# Edits to a minibinder against an antibiotic biosynthesis monooxygenase

The target was an antibiotic biosynthesis monooxygenase from an Acidimicrobiia bacterium.

Target sequence: MRTITVQATIRQDHLDRFLTASIANARASVATEPGCRRFDIFGDDTDPARVGFNEIYDDDGAVEAHGESAHFAAWFAATDGMADQLVWATCRSLDSTAKARRDATGERSEDPPSTGGMVVYQARISVRPEDTDGFIASVTEQAHAAAAAEQGLLRFDINQNLDLSTEFWLYRVHTDADAAGDHAAAPYTAAHLDRYGGYYSDGALEPISGPNIWPPDTGW

Starting binder: MLEEEVLEFLEKEGIEYEVEDEEVIDYESPGKRVKAKRIEVELDLKDKEKVKKLKKFAEDMAQKYVMLYMAKIYNPEKKRKKIKAIFPVKE

Computed backbone of the complex, before any changes:
């Protein structure tokens, strides 16, 4: 599994056009690429000019097929000149809680009524080499504990940059802001951050925390 | 040492770079910040041989030294794709 993680800063007055083109690309990717599993688009609460993507592919061949697609070429042409910066990494997908949560119970969880917008978190973390294995183990344990305890956790993905083995990208999706707050307050979150929290404030690339944009919350 | 190794590699390979003064995470005390020099490299992704060498060098440095940042950067005004690698060094 490969994850492509993206952060973009969009020029003023281009955001709506950028999102329109990006949603078209995401929809075509999921609908027409057999190797594209997800293409998620989200925003940031503190800077409306910031947009994130989280894209999931079966393998390197699937990533290549996406890059060669007509809808990617159309997106690339349509968004020319719209971003001040667009940054991305291709990652090895180390772990994901999305399927394990539903399959692990053997019973259908009751979903709360839709009462608000979903909240997304995307962050890049770099660790020193001797902490790499410990960080992976710790954040994986946190993700698994969260999946077992939190009804409002939809996804917690742990990704490693293929080009730099000490760099990780985290991706979490919550049913709403209250669910995100429950995760932040959880003892397993505190335990992880007590050991590795110092790595989360490196300042090289700010995390995105904000609303889900596409796919819509109903049917995400 | 780290700075010398990085600059020697970049000059040998003919890779352009910029040096910026910055605060970085103290590798020996994560969560604290120290003054450092950041060596930033941008390559055109069409230069496949230099990109391949840079990726290998960056991974080798990550196994020896402090944090690196590596992501692909698109600059739409120049219609080129770049890889950005940052090799933080202490003063």
């Amino acid at each position: 599994m490969r994850t492509i993680t993206v952060q973009a800063t969009i020029r003023q007055d281009h955001l709506d056009r950028f999102l329109t083109a990006s949603i078209a690309n995401a929809r075509a990717s999921v609908a027409t690429e057999p190797g594209c599993r997800r293409f998620d688009i989200f925003g940031d609460d503190t800077d409306p000019a910031r947009v994130g993507f989280n894209e999931i592919y079966d393998d390197d061949g699937a990533v290549e097929a996406h890059g060669e697609s007509a809808h990617f070429a159309a997106w690339f042409a349509a968004t020319d000149g719209m971003a001040d910066q667009l940054v991305w990494a291709t990652c090895r997908s180390l772990d994901s809680t999305a399927k394990a949560r539903r399959d692990a119970t053997g019973e259908r969880s009751e979903d709360p009524p839709s009462t608000g917008g979903m909240v997304v978190y995307q962050a890049r973390i770099s660790v020193r080499p001797e902490d790499t294995d410990g960080f992976i183990a710790s954040v994986t344990e946190q993700a698994h504990a969260a999946a077992a305890a939190e009804q409002g956790l939809l996804r917690f993905d742990i990704n490693q940059n293929l080009d730099l083995s000490t760099e990780f990208w985290l991706y979490r999706v919550h049913t709403d802001a209250d669910a995100a707050g429950d995760h932040a307050a959880a003892p397993y979150t505190a335990a992880h951050l007590d050991r590795y929290g110092g790595y989360y404030s490196d300042g090289a690339l700010e995390p995105i925390s904000g609303p889900n944009i596409w796919p819509p919350d109903t049917g995400w | 040492m780290l700075e010398e190794e990085v600059l020697e590699f970049l000059e040998k390979e003919g890779i352009e770079y910029e040096v910026e003064d910055e605060e970085v995470i103290d590798y020996e005390s994560p969560g604290k910040r120290v003054k450092a020099k950041r060596i930033e490299v941008e390559l055109d992704l069409k230069d496949k041989e230099k990109v391949k060498k840079l990726k290998k060098f960056a991974e080798d440095m990550a196994q020896k030294y402090v944090m690196l940042y590596m992501a692909k950067i698109y600059n739409p005004e120049k219609k080129r794709k770049k890889i950005k690698a940052i090799f933080p060094v202490k003063e």

All structures and binding effects described here came from computation rather than measurement.

1. R33K, A62P and L68E ranked far worse than the starting binder, the initial template. The variant could not be placed reliably. Originally, R33 hydrogen-bonded to the backbone of target S201, A62 lay against target T166, and L68 against target L164. Proline may have disturbed the helix, and glutamate probably suited a leucine neighbour poorly.

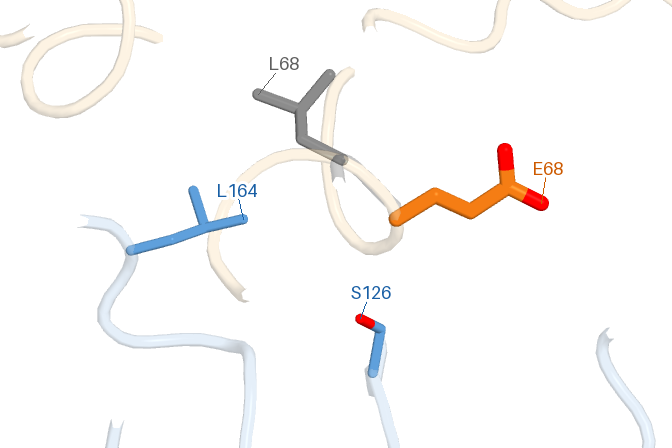
L68E, laid onto the template's pose near target S126 and L164, with the old side chain gray, the new orange and target residues blue. Each close-up shows one of several predicted models, with close polar atoms joined by dashes; some don't hold up in repeat predictions, and the text doesn't count them.

2. Y27Q, Y69N and K72N left predicted binding essentially unchanged, and the template stood. Positions 27 and 72 kept their hydrogen bonds to target R128 and W88, presumably because these used the binder's backbone. N69 still met target R124 and added a bond to target S126.

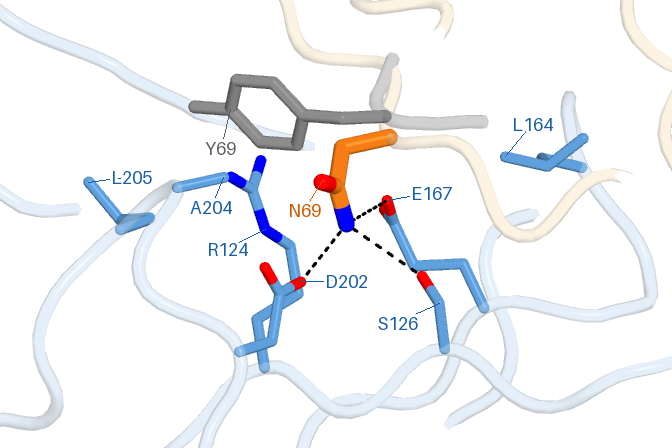
Y69N among target residues including R124, S126 and D202.

3. With A58V, A62F and M67Q, predicted binding was greatly reduced, and no dependable complex emerged. Phenylalanine may have been too large for alanine's place against target T166, while glutamine made the strand position facing target S126 and D202 more polar.

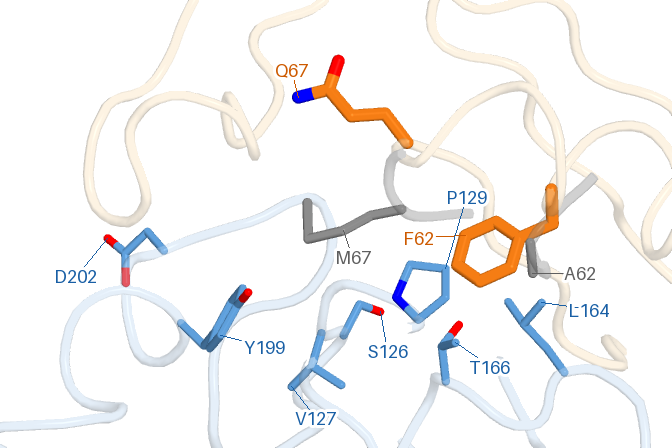
A62F and M67Q near target S126, T166 and D202.

4. The step combining R33S, K55A and L68F ranked far worse and gave no trustworthy pose. Alanine could not retain K55's salt bridge to target D163, serine was probably too short to reach target S201, and phenylalanine may have crowded target L164.

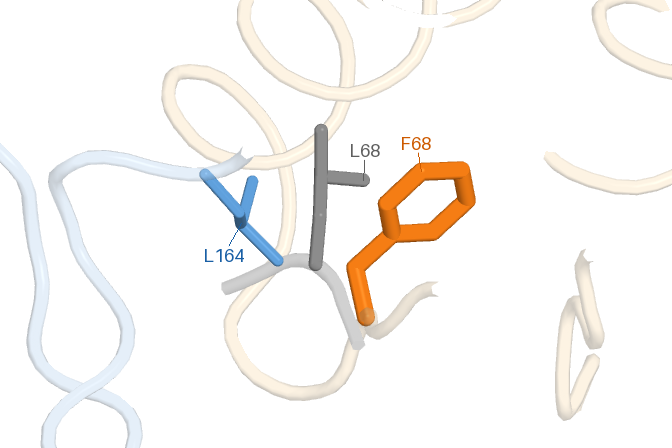
L68F beside target L164.

5. Y27Q, M67Y and E77Y sharply reduced predicted binding, leaving the binder's placement uncertain. Y27Q had been tolerated in step 2, and E77 had no lasting target contact. Suspicion therefore fell on the tyrosine replacing M67 beside target S126 and D202, although that edit was not isolated.

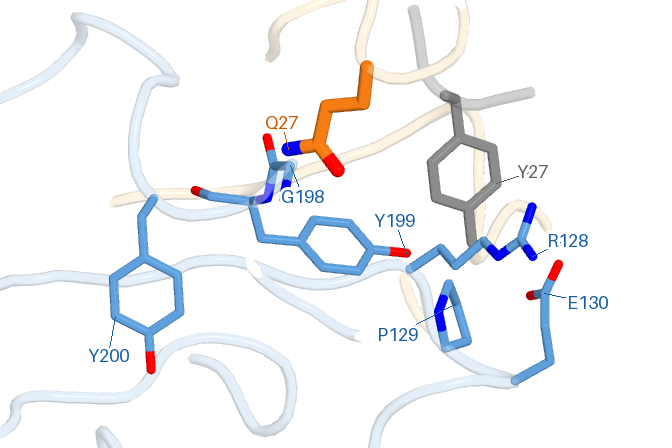
Y27Q, laid onto the template's pose near target R128 and Y199.

6. Y27L and M67F ranked better and gave the new template. L27 preserved the backbone bond to target R128. F67 rested against target D202 without methionine's contact with target S126, and binder Q63 lost its bond to target S165. These contacts did not explain the gain.

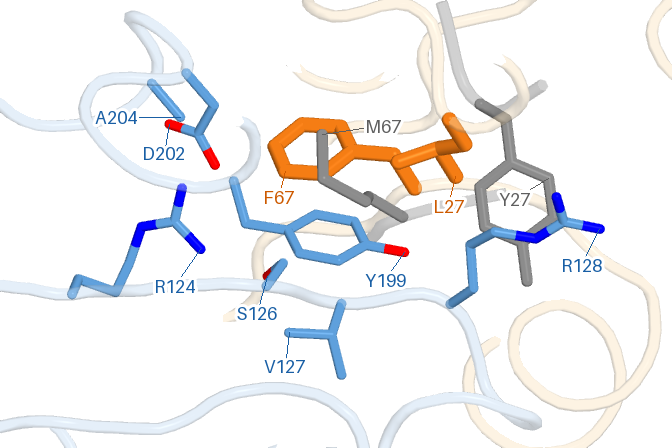
M67F and Y27L near target S126, R128, Y199 and D202.

7. After K64M, Y69H and K72W, predicted binding was much reduced. Position 64 remained off the interface. H69 gained hydrogen bonds to target R124 and D202 but left target L205, while W72 gave up lysine's salt bridge to target D163. Binder L68 and M70 also lost backbone bonds to target S126 and E167, suggesting that their strand sat less well.

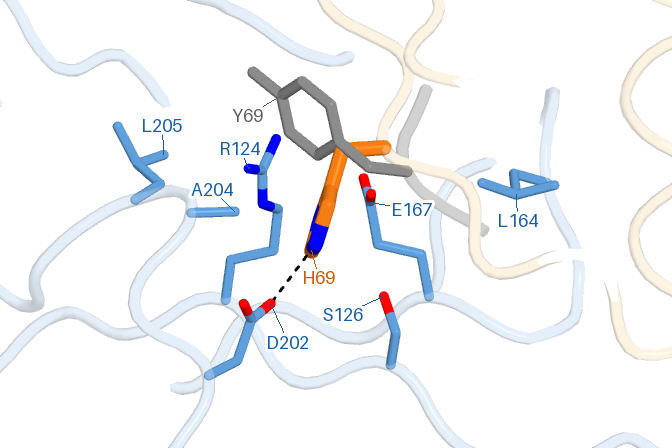
Y69H near target R124, D202, A204 and L205.

8. R33K, L68R and K72L ranked far worse. K33 lost the bond to target S201. R68 exchanged contacts with target S126 and L164 for a salt bridge to target D202, and L72 still touched target W88 but no longer paired with its backbone. The new charge pair apparently could not offset these losses.

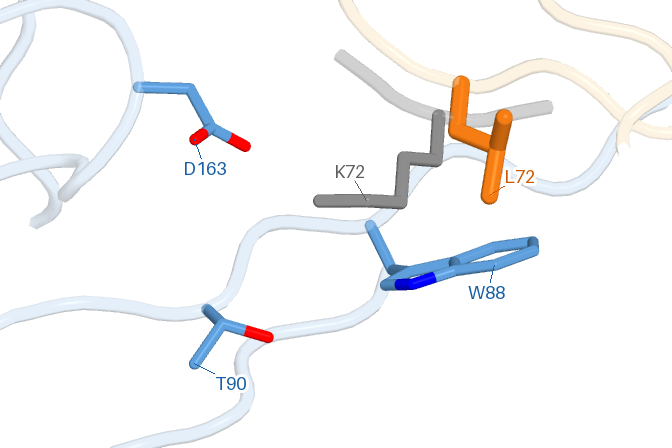
K72L near target W88, T90 and D163.

9. M70L, P76F and P88Y improved predicted binding, and all were carried forward. Proline 76 had met target A83, whereas phenylalanine spread across target T79, A83, Q85 and L86 and made a backbone bond with target D84. L70 stayed against target D163 and L164 but lost its bond to target E167, and Y88 only grazed target A204. Broader packing by the loop's new ring was the likeliest cause.

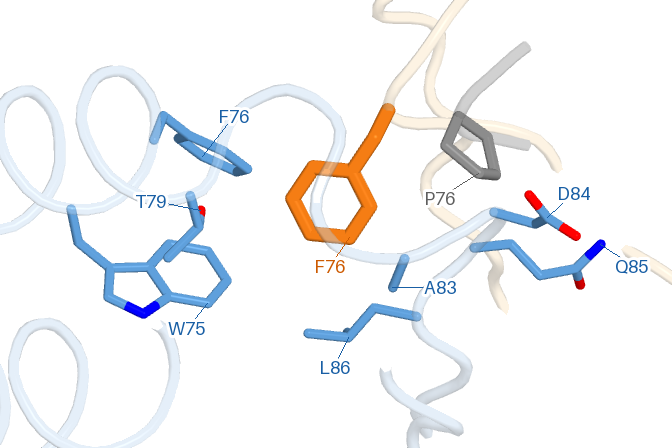
Binder P76F near target T79, A83, D84, Q85 and L86.

10. The variant with R33K, E59D and K79T ranked far worse. D59 kept the hydrogen bonds to target S165, but K33 lost arginine's faint contacts, and T79 replaced a salt bridge to target D80 with a hydrogen bond. Weaker charge pairing may have contributed, as may binder I25 leaving target Y199 and binder Y65 leaving target P129 and E130.

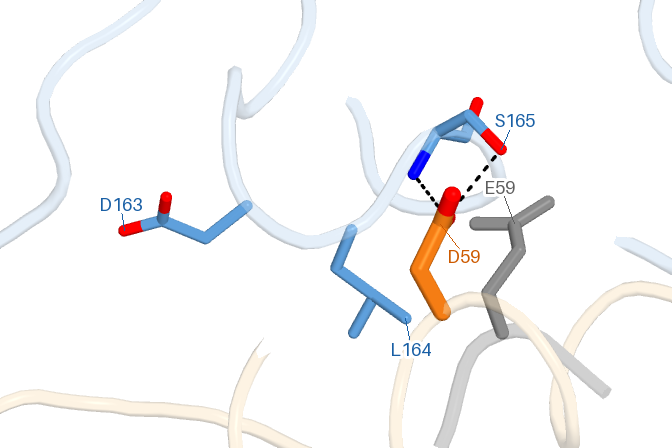
E59D near target D163, L164 and S165.

11. Y65R, L68V and K72G ranked better and entered the template. R65 stayed against target P129 and formed a salt bridge with target E130, where tyrosine had made a hydrogen bond. V68 maintained the nonpolar contact with target L164. G72 kept its backbone pairing with target W88, which binder L45 now touched, perhaps using room vacated by the lysine.

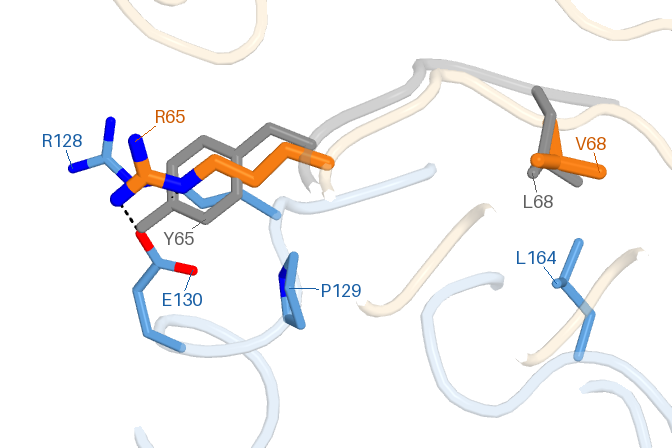
Y65R and L68V near target R128, P129, E130 and L164.

12. Predicted binding was about the same with R65A, Y74A and F76H, which were not kept. A65 lost the salt bridge to target E130. A74 left target F76 but retained backbone pairing with target L86, and H76 traded phenylalanine's broad contacts for target G81. This tolerance, unexplained by the contacts, suggested that none of the old side chains was indispensable.

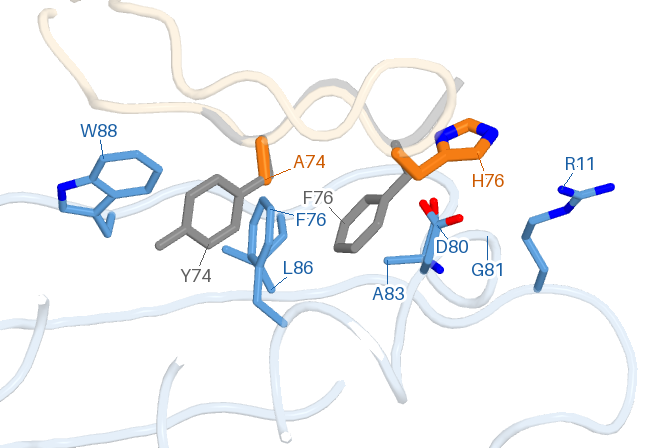
Binder F76H and Y74A near target F76, G81 and L86.

13. I25E, E59F and F76P reduced predicted binding. E25 stayed against target Y199 and bonded to the backbone of target D202. However, F59 could not reproduce glutamate's hydrogen bonds to target S165, and P76 only brushed target D80, G81 and A83. Either loss could have accounted for the decline.

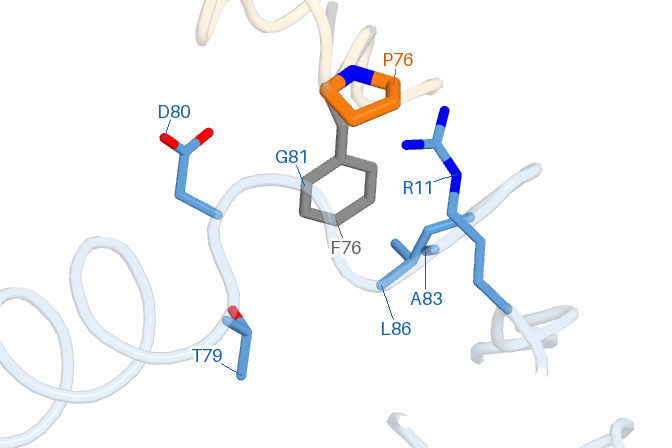
Binder F76P near target T79, D80, G81, A83 and L86.

14. A58Q, A71E and F76I ranked worse. Q58 met target L164 more fully than alanine had, and E71 formed a salt bridge with target R124, but I76 made no sustained target contact. Losing the ring's packing against target T79, D80, A83 and L86 may have outweighed the additions.

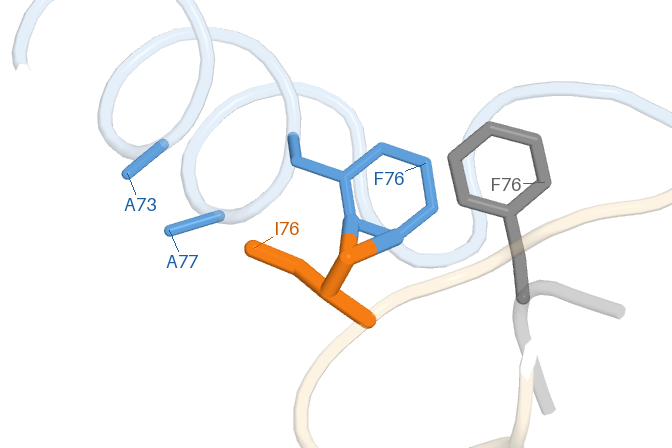
Binder F76I, with the old binder laid onto the new pose near target A73, F76 and A77.

15. With P30E and A62F, predicted binding was greatly reduced, and no reliable arrangement was found. Glutamate replaced a proline that had nestled against target G198 and Y199. As in step 3, phenylalanine may have overfilled the space beside target T166.

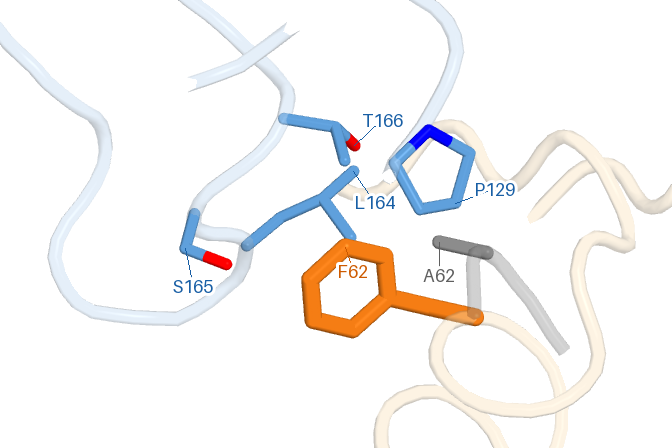
A62F near target P129, L164, S165 and T166.

16. A71I and K84R left predicted binding effectively unchanged, so the template was retained. I71 reached target V87, W88, A89 and W169, where alanine had made only glancing contact, and position 84 still skimmed target Q85. Binder I73 lost target V87 and binder F76 lost target D80, possibly cancelling any benefit.

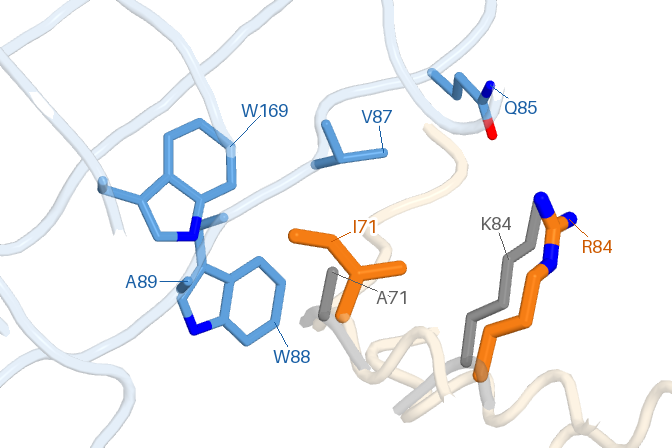
A71I and K84R near target Q85, V87, W88, A89 and W169.

The best design came from step 11 and ranked far better than the start, with a confidently predicted interface. It carried Y27L, Y65R, M67F, L68V, M70L, K72G, P76F and P88Y.

Final binder: MLEEEVLEFLEKEGIEYEVEDEEVIDLESPGKRVKAKRIEVELDLKDKEKVKKLKKFAEDMAQKRVFVYLAGIYNFEKKRKKIKAIFYVKE

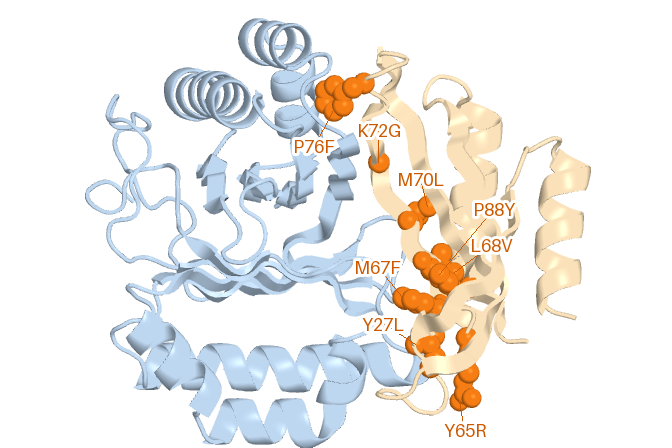
The final complex, with the target pale blue, the binder pale orange and side chains differing from the start as orange spheres.

The predictions favored a binder strand whose backbone paired with target W88 and L86 through positions 72 and 74, where even glycine and alanine, respectively, sufficed. They also favored nonpolar side chains along that strand: phenylalanine at 67, and moderately sized ones at 68 and 70 against target L164. In the following loop, an aromatic ring at binder 76 fared better than proline or isoleucine. Binder I25, L27 and P30 covered target Y199, while binder R33, K55, E59 and K79 supplied polar partners for target S201, D163, S165 and D80.

Because edits always came in groups, these preferences remained inferences. On that footing, the predictions favored keeping alanine at 62 rather than proline or phenylalanine, avoiding charged or aromatic residues at 68 and bulky nonpolar ones at 72, and leaving those polar partners in place.